Side-chain replacements in a minibinder against a SpoIIAA-like protein

The binder covers a surface formed by a strand near the target's N terminus, the loop that follows it and the face of a neighbouring helix. Aromatic and aliphatic side chains lie there among charged ones, and the strand offers backbone groups for pairing. The target is a SpoIIAA-like protein from Pontibacter, and the binder is a 78-residue minibinder. All structures and binding outcomes here are computed, and none has been tested by experiment.

Target sequence: MQLYFQNSFVKLSYDKDQKLGKAEWRGHLQGAELREAYLLCHDMINRFSLTRWLADDRLMGVISPADLKWSLEVHVPQMAKSSLKRLARIPSKFEHNREAVDTMINRGYTFDQPLELKDFENEHDAMQWLLETPKSIAPQHQLIHLR

Starting binder sequence: MLSLEEVKKIVEKEVKEYKIKKKVKVKPIVEKADDDDPNSFIITVFSSSDTPASLFLHINKALDEDEDNEISFITYKE

Backbone model:
């Protein structure tokens, strides 16, 4: 993973070989803090033609109604129409963040470009799914061991 | 491909314009990220604002719109 951008509330990194982007969020982002960071996510995805996205929202605070409205109108269409094929979310521990992001996800499903999206409790499981390694299949190991 | 001095000049120009437009304090430091990779740079910014993503977007456009340059942008609020 190469660092793209880091400040006090977001760390953006990417892996060009895996076409993977990662966003690690923390704190209560408002107005330009959130909106510019979301626009920068889209810039990174587009610049490196990323197909896989890990959103680590665990420490991300509440998104205001005004910022949610902007996100539904700008951020969600950008992500839905991007090169992304899979988005893994590690949901925020804050209920009101999870509700806001759920609203964004539901809006995303109204586009005819199905971005496959799943929630995970930890990064390990999210990464296994993003890299197209089936979580329930260490079957090559199991098959090798049985043979 | 841009030299470290050319990157510094471009960054200084973009920071100067950003400071005037946003009325914020911004201090850039530009370094090579890897001595063996002439295309990789780290730009560290100390700013009175924690929202310099538009600065990074302007810097990236000014440096090169292809993907030959790898820029890491780190900002700290002062």
């Amino acid at each position: 993973m190469q660092l793209y951008f880091q400040n006090s509330f977001v760390k953006l990194s990417y892996d060009k070989d895996q076409k993977l982007g990662k966003a690690e969020w923390r704190g209560h982002l408002q107005g330009a803090e959130l909106r510019e960071a979301y626009l920068l996510c889209h810039d990174m995805i587009n610049r490196f033609s990323l197909t896989r996205w890990l959103a680590d929202d665990r420490l991300m605070g509440v998104i205001s109604p005004a910022d949610l409205k902007w996100s539904l109108e700008v951020h969600v269409p950008q992500m839905a129409k991007s090169s992304l094929k899979r988005l893994a979310r590690i949901p925020s521990k804050f209920e009101h963040n999870r509700e806001a992001v759920d609203t964004m996800i539901n809006r995303g499903y109204t586009f005819d470009q199905p971005l496959e999206l799943k929630d995970f409790e930890n990064e390990h499981d999210a990464m296994q799914w993003l890299l197209e390694t089936p979580k329930s299949i260490a079957p090559q190991h199991q098959l090798i061991h049985l043979r | 491909m841009l030299s470290l001095e050319e990157v510094k000049k471009i960054v200084e120009k973009e920071v100067k314009e950003y400071k005037i437009k946003k009325k914020v304090k911004v201090k850039p430091i530009v370094e090579k990220a890897d001595d063996d990779d002439p295309n990789s740079f780290i730009i560290t910014v100390f700013s009175s604002s924690d929202t310099p993503a538009s600065l990074f977007l302007h810097i990236n456009k000014a440096l090169d719109e292809d993907e030959d340059n790898e820029i890491s942008f780190i900002t700290y609020k002062e």

The starting binder uses its second helix, the loop before that helix and its third strand. Every replacement is in the binder, and each variant is built on the running best, initially the starting design.

The first variant changes threonine 51 to asparagine, glutamate 67 to tryptophan and serine 72 to tyrosine. Thr51 rests against target Ala32 and Glu33, Glu67 has no lasting contact, and Ser72 touches target Leu3 and hydrogen-bonds to its backbone. These replacements are predicted to make a far looser binder and are dropped. No reliable bound arrangement emerges, so contacts cannot explain the loss.

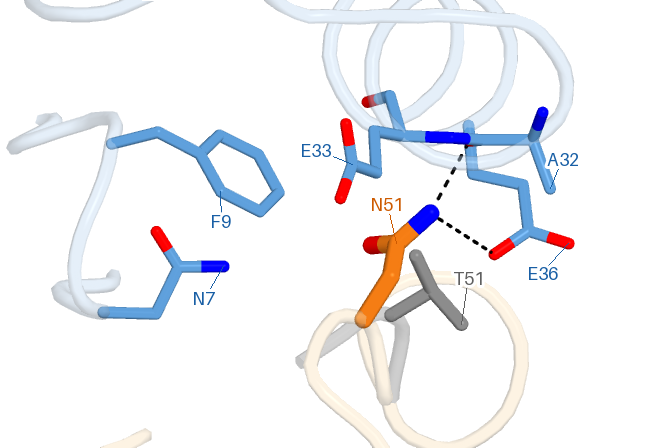
Threonine 51 to asparagine near target Phe9, Ala32 and Glu33, with the old side chain gray, the new one orange and target residues blue. These views use one predicted model apiece and draw its polar contacts as dashes; a bond that most other predictions lack is treated as absent in the text.

Glutamate 65 to alanine alters a loop residue with no persistent target contact. The variant is computed to bind about as strongly as the starting design, which is retained. Alanine makes no lasting contact either, suggesting that this glutamate contributes little.

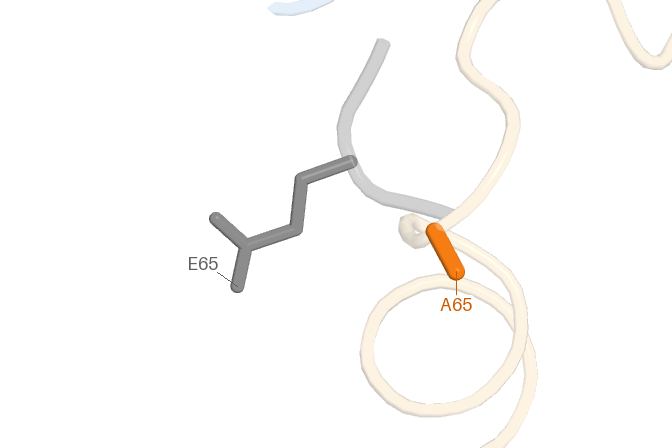
Glutamate 65 to alanine, with the old binder laid onto the new pose and no target residue close enough to draw.

The next variant combines serine 54 to lysine, phenylalanine 56 to tyrosine and aspartate 66 to alanine. Ser54 hydrogen-bonds through its backbone to target Glu36, Phe56 sits against target Tyr4, Phe5 and Leu40, and Asp66 has no regular partner. With these changes, the binder is expected to grip more loosely, and the running best stands. Lys54 keeps the bond and leans on Glu36, while Tyr56 retains the ring's neighbours. A hydroxyl may be costly in this hydrophobic patch, but the contacts show no clear cause.

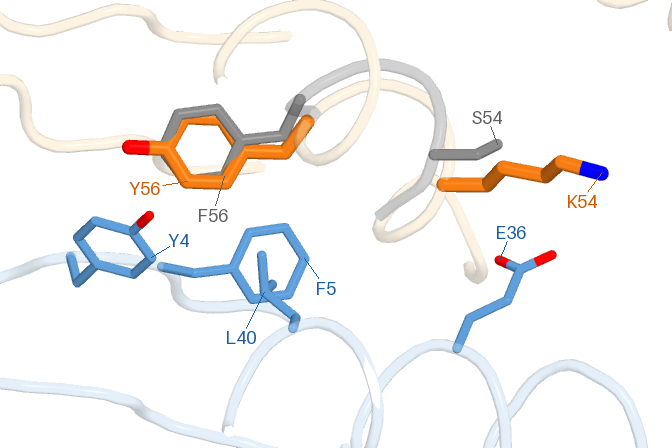
Phenylalanine 56 to tyrosine and serine 54 to lysine, with target Tyr4, Phe5, Glu36 and Leu40.

Threonine 51 to asparagine is then paired with asparagine 60 to leucine. Thr51 touches target Ala32 and Glu33, while Asn60, in the second helix, hydrogen-bonds to target Tyr4 and meets target Arg47. The pair is predicted to make a tighter binder, which becomes the running best. Asn51 lies against target Phe9 and Glu33, and Leu60 grazes target Tyr4, Leu40, Asp43 and Arg47. Leucine may stabilize the helix and suit its partly nonpolar surroundings, though neither replacement is isolated.

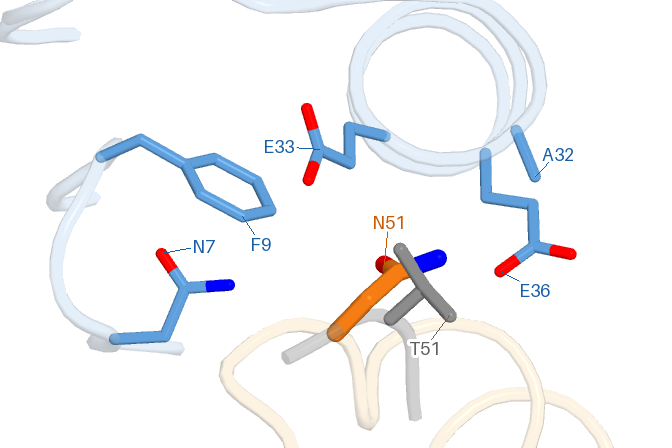
Threonine 51 to asparagine among target Asn7, Phe9, Ala32, Glu33 and Glu36.

Asparagine 51 to alanine comes with aspartate 64 to glutamate and phenylalanine 73 to tyrosine. Asn51 contacts target Phe9 and Glu33, and Asp64 brushes target Arg47. Phe73 pairs its backbone with target Tyr4 and Gln6 and rests on target Phe5. The variant is predicted to bind less strongly and is set aside. Tyr73 preserves those contacts, but Ala51 only skims target Asn7 and Phe9, and Glu64 loses Arg47. Reduced loop contact or the added hydroxyl could be responsible.

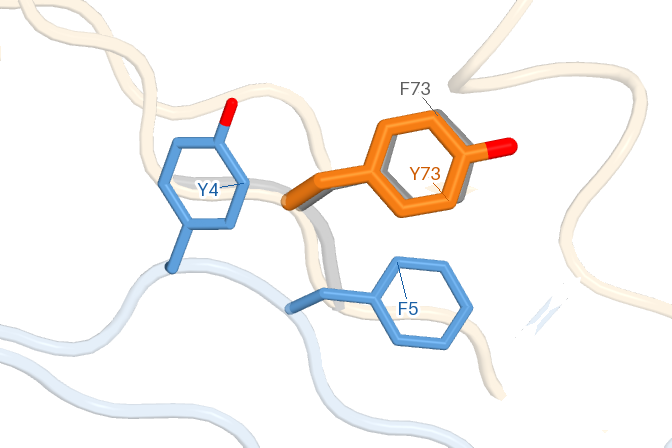
Phenylalanine 73 to tyrosine beside target Tyr4 and Phe5.

Alanine 53 to glycine trims a helix residue that touches target Phe5 and Glu36. The binder is then expected to grip about as tightly as the running best, which is kept. Gly53 makes only faint contact with target Phe5, Glu36 and Leu40, so the methyl group appears dispensable.

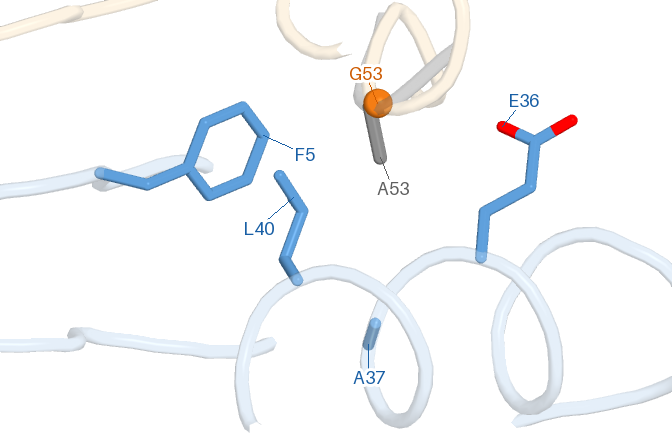
Alanine 53 to glycine facing target Phe5, Glu36, Ala37 and Leu40.

Another variant changes alanine 53 to proline, phenylalanine 56 to tyrosine and phenylalanine 73 to tyrosine. All three original residues contact target Phe5. The combination is predicted to make a looser binder and is not kept. Pro53 adds contact with target Ala37 and Leu40, and Tyr56 hydrogen-bonds to the backbone of target Tyr4. The cost of stripping water from two hydroxyls may outweigh these additions, although proline could also contribute.

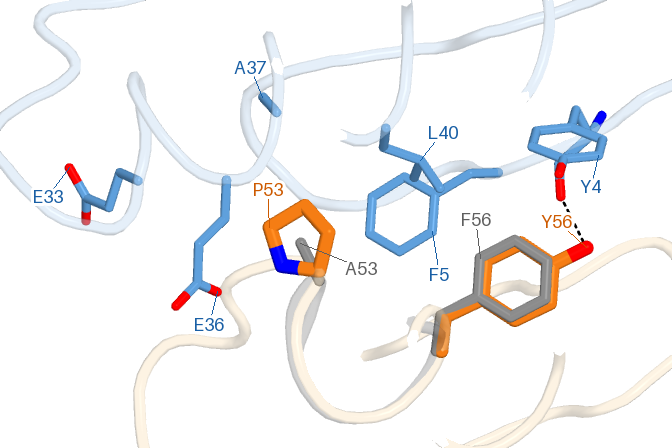
Alanine 53 to proline and phenylalanine 56 to tyrosine, with target Tyr4, Phe5, Glu36, Ala37 and Leu40.

Proline 52 to leucine, serine 54 to histidine and isoleucine 74 to histidine follow. Pro52 grazes target Phe5, Ser54 engages target Glu36, and Ile74 lies against target Leu3. This variant is computed to bind much less strongly and is discarded. The new residues keep the same partners, but binder Ser72 loses its hydrogen bonds to target Gln2 and Leu3. Histidine is more polar and less suited to a strand than isoleucine, and may unsettle this segment.

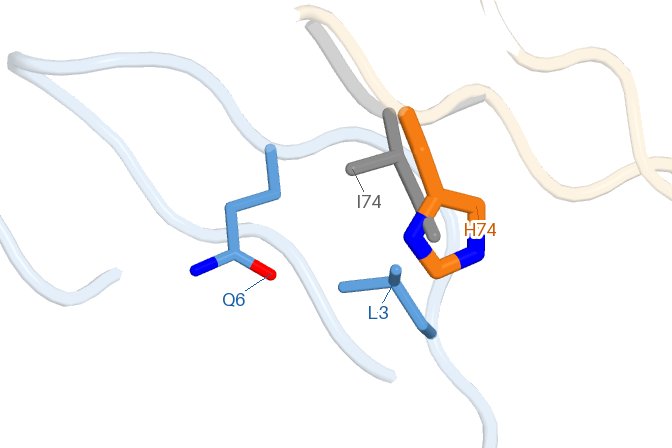
Isoleucine 74 to histidine near target Leu3 and Gln6.

In the third strand, isoleucine 71 to methionine joins phenylalanine 73 to lysine and isoleucine 74 to methionine. Ile71 brushes target Leu3 and Tyr4, Phe73 pairs with the target strand and covers its Phe5, and Ile74 meets Leu3. With these made, the binder is expected to grip far more loosely, leaving the running best unchanged. The binder cannot be placed with confidence. A charge beside Phe5 is a plausible cause, as is the loss of two strand-favoring isoleucines.

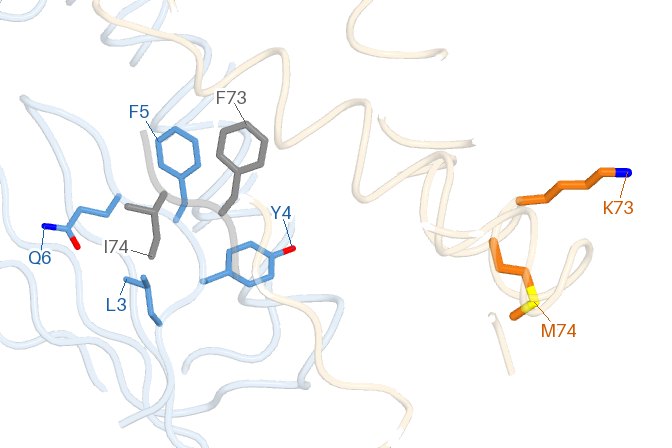
Phenylalanine 73 to lysine and isoleucine 74 to methionine, laid onto the earlier design's pose beside target Leu3, Tyr4, Phe5 and Gln6.

Alanine 53 to glycine and aspartate 64 to glutamate are combined with isoleucine 71 to valine. Ala53 touches target Phe5 and Glu36, Asp64 grazes target Arg47, and Ile71 skims target Leu3 and Tyr4. The set is computed to make a looser binder and is dropped. Glu64 loses Arg47, Val71 loses Leu3, and binder Ser72 no longer bonds to target Gln2. Because glycine alone changes little, the other replacements or the combination probably account for the decline.

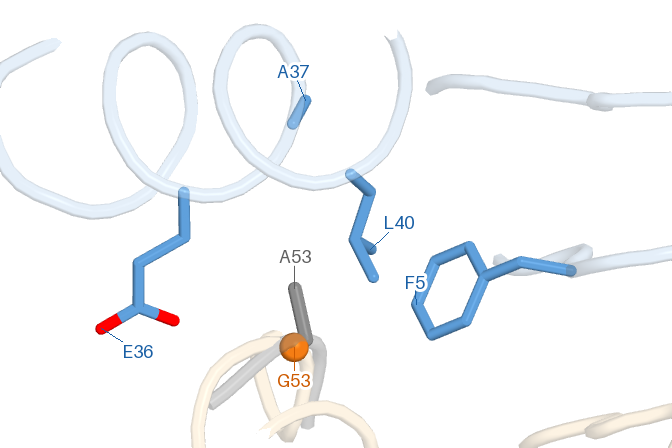
Alanine 53 to glycine beside target Phe5, Glu36, Ala37 and Leu40.

Threonine 75 to valine affects a strand residue that pairs its backbone with target Gln6 and touches target Asn7. The variant is predicted to bind more strongly and becomes the running best. Val75 keeps both contacts and adds target Phe5, while binder Leu60 settles against target Tyr4. Exchanging a hydroxyl for a methyl group seems to extend the hydrophobic cover over Phe5 while preserving the branched shape that suits a strand.

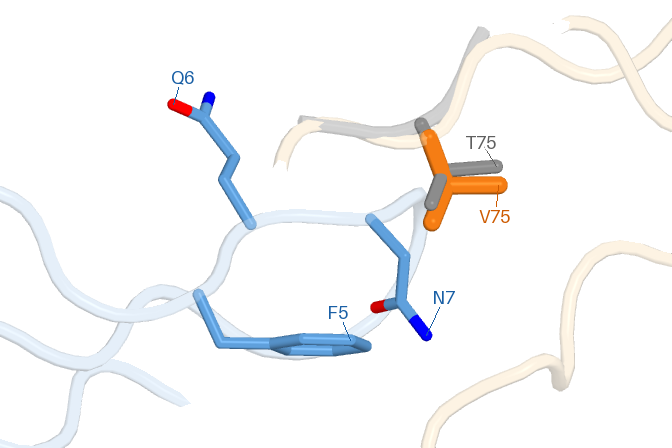
Threonine 75 to valine with target Phe5, Gln6 and Asn7.

Next come glutamate 65 to aspartate, asparagine 69 to leucine and serine 72 to alanine. The two loop residues lack lasting contacts, whereas Ser72 hydrogen-bonds to target Gln2 and the backbone of target Leu3. The resulting binder is expected to grip more tightly, and all three are carried forward. Asp65 forms a salt bridge with target Arg47, Leu69 stays unengaged, and Ala72 touches Leu3 without the serine's bonds. Binder Asn51 and Glu70 gain hydrogen bonds to target Glu36 and Tyr14, respectively. The new polar contacts may more than repay those lost.

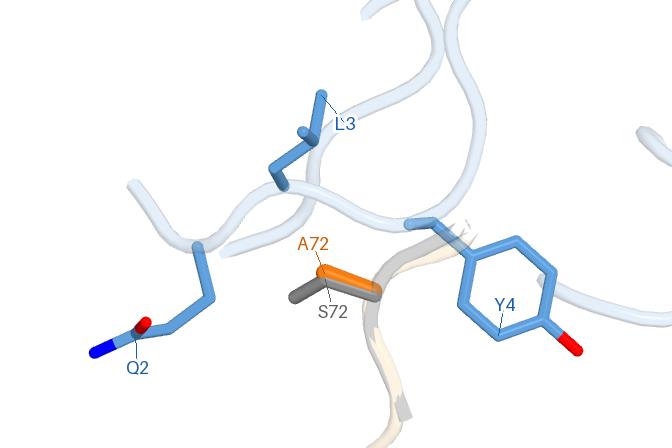
Serine 72 to alanine alongside target Gln2, Leu3 and Tyr4.

Aspartate 50 to serine accompanies serine 54 to proline and glutamate 70 to phenylalanine. Asp50 bonds to target Asn7 and Ser8 and touches target Phe9, Ser54 bonds to target Glu36, and Glu70 bonds to target Tyr14 and forms a salt bridge with target Lys16. These replacements are predicted to make a far looser binder and are rejected. Ser50 retains only the backbone bond to Asn7, while Pro54 and Phe70 merely touch Glu36 and Tyr14. Losing polar contacts at three sites together probably explains the fall.

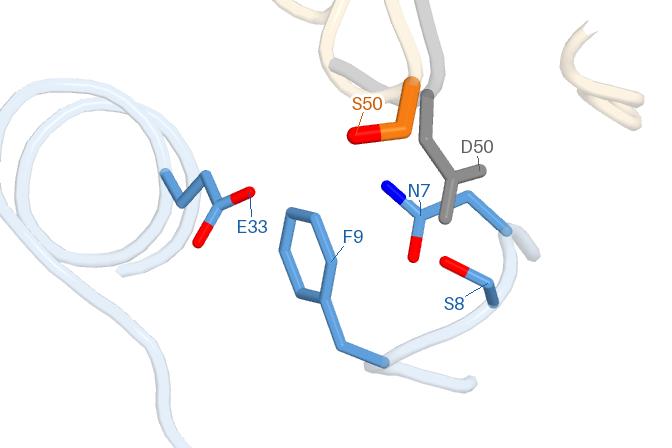
Aspartate 50 to serine near target Asn7, Ser8, Phe9 and Glu33.

Lysine 19 to alanine is paired with serine 54 to leucine. Lys19, in the first helix, has no regular target partner, and Ser54 bonds to target Glu36 through both backbone and side chain. The variant is computed to bind about as strongly as the running best, which stands. Leu54 rests on Glu36 without either bond, suggesting that those bonds are dispensable or that packing compensates.

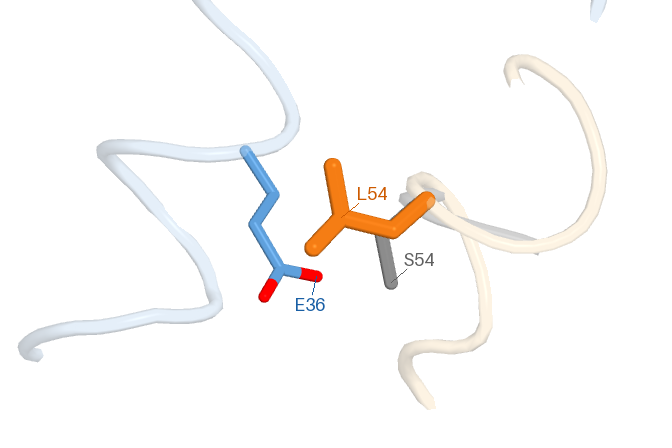
Serine 54 to leucine beside target Glu36.

Proline 52 to leucine is tried with phenylalanine 56 to histidine and histidine 58 to aspartate. Pro52 brushes target Phe5, Phe56 contacts target Tyr4, Phe5 and Leu40, and His58 has no persistent contact. After these changes, the binder is expected to grip more loosely, so the variant is dropped. The three positions keep their contact patterns, but binder Asn51 loses its bond to target Glu36. The smaller, more polar ring of His56 may suit the hydrophobic patch less well.

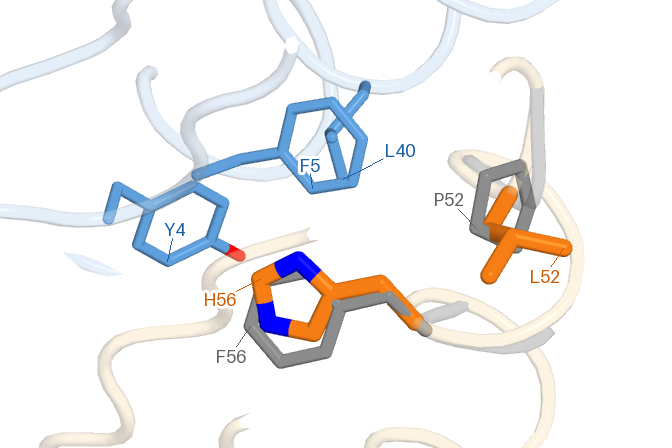
Phenylalanine 56 to histidine and proline 52 to leucine, with target Tyr4, Phe5 and Leu40.

Alanine 33 to leucine, serine 54 to leucine and phenylalanine 73 to methionine form another variant. Binder Ala33 has no lasting contact, Ser54 bonds to target Glu36, and Phe73 lies on target Phe5. The binder is predicted to become neither tighter nor looser, and the running best remains. Leu33 grazes target Gln2, Leu54 keeps the backbone bond to Glu36, and Met73 preserves both the strand pairing and the Phe5 contact. A flexible nonpolar chain can apparently stand in for the ring.

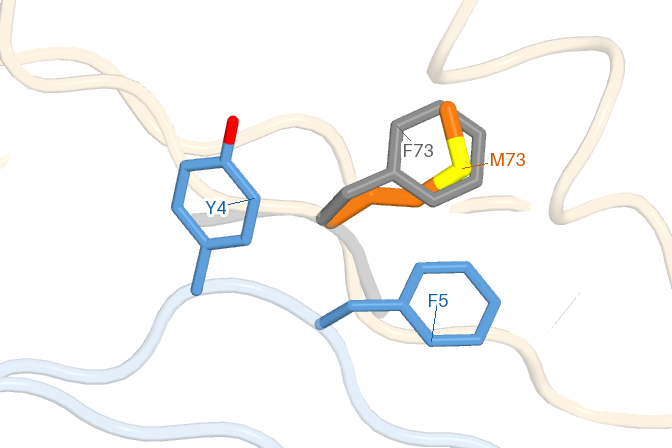
Phenylalanine 73 to methionine next to target Tyr4 and Phe5.

Proline 52 to leucine and phenylalanine 73 to methionine are then combined with alanine 72 to glycine. Pro52 skims target Phe5, Phe73 rests on it, and Ala72 touches target Leu3. The variant is computed to bind more strongly and becomes the running best. Leu52 and Met73 keep their predecessors' contacts, and Gly72 lightly meets target Leu3 and Tyr4. Binder Ile74 shifts from Leu3 to target Gln6, binder Asp50 and Glu70 add packing against target Asn7 and Lys16, and binder Asn51 loses target Phe9 and Glu36. The strand may seat differently, but these mixed changes do not clearly explain the gain.

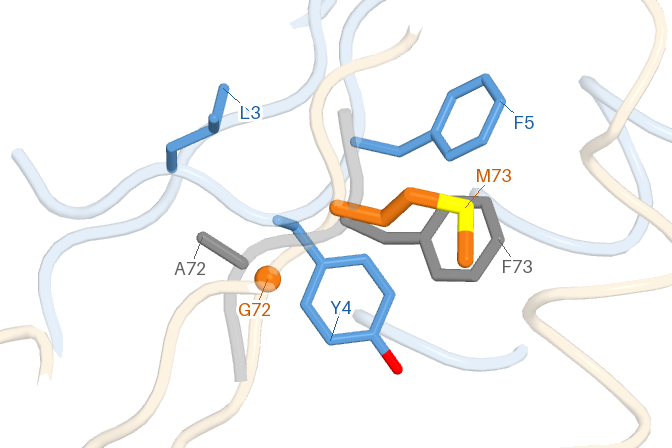
Phenylalanine 73 to methionine and alanine 72 to glycine, with target Leu3, Tyr4 and Phe5.

Alanine 53 to glycine is repeated on this background, where Ala53 still touches target Phe5 and Glu36. The binder is predicted to grip about as tightly as the running best, so alanine stays. Gly53 has only glancing contacts, while binder Asp50 and Asn51 pick up target Phe9 and Ala32. The methyl group again seems to matter little.

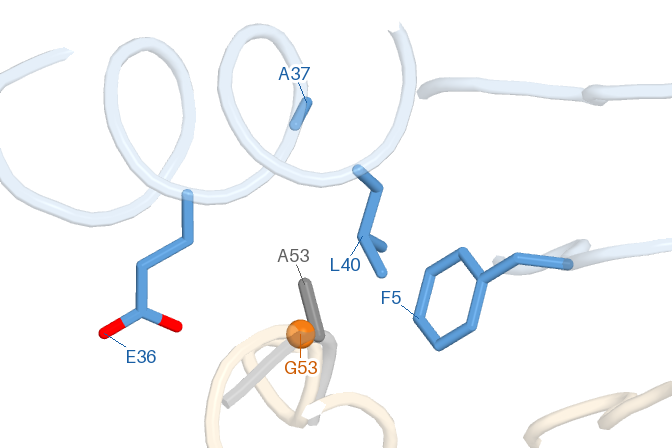
Alanine 53 to glycine near target Phe5, Glu36, Ala37 and Leu40.

The best design overall differs from the start by Asn51, Leu52, Leu60, Asp65, Leu69, Gly72, Met73 and Val75. It has a confidently modelled interface and is predicted to bind far more strongly than the starting design.

Final binder sequence: MLSLEEVKKIVEKEVKEYKIKKKVKVKPIVEKADDDDPNSFIITVFSSSDNLASLFLHILKALDDDEDLEIGMIVYKE

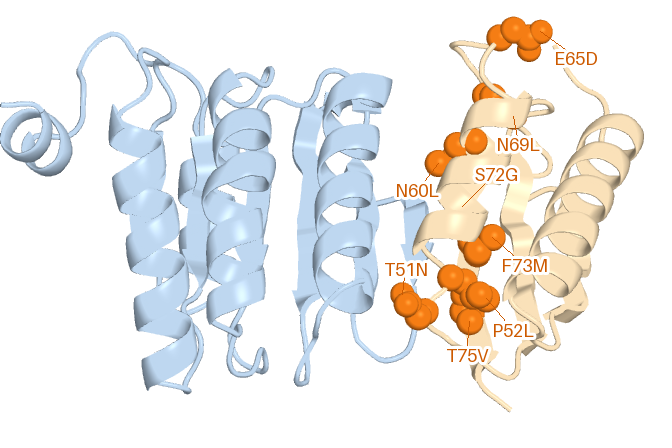
The final complex, with the target pale blue, the binder pale orange and side chains that differ from the start as orange spheres.

The predictions favor a binder that pairs its backbone at positions 73 and 75 with target Tyr4 and Gln6 and places nonpolar side chains against target Tyr4, Phe5 and Leu40. That means phenylalanine at binder position 56, leucine at 57 and 60, methionine or phenylalanine at 73, isoleucine at 74 and valine at 75. Only the valine's benefit is isolated, and position 57 is never varied. Around this core, the predictions favor binder Asp50 against target Asn7 and Ser8, binder Glu70 against target Tyr14 and Lys16, asparagine at 51 and a small residue at 72. Position 53 tolerates glycine, and 54 tolerates leucine.

The predictions disfavor variants with polar or charged groups at 56, 73 or 74, tyrosine at 72, glutamate at 64, or loss of the acids at 50 and 70. Each of these cautions rests on combined replacements, so the share of any single residue remains an inference.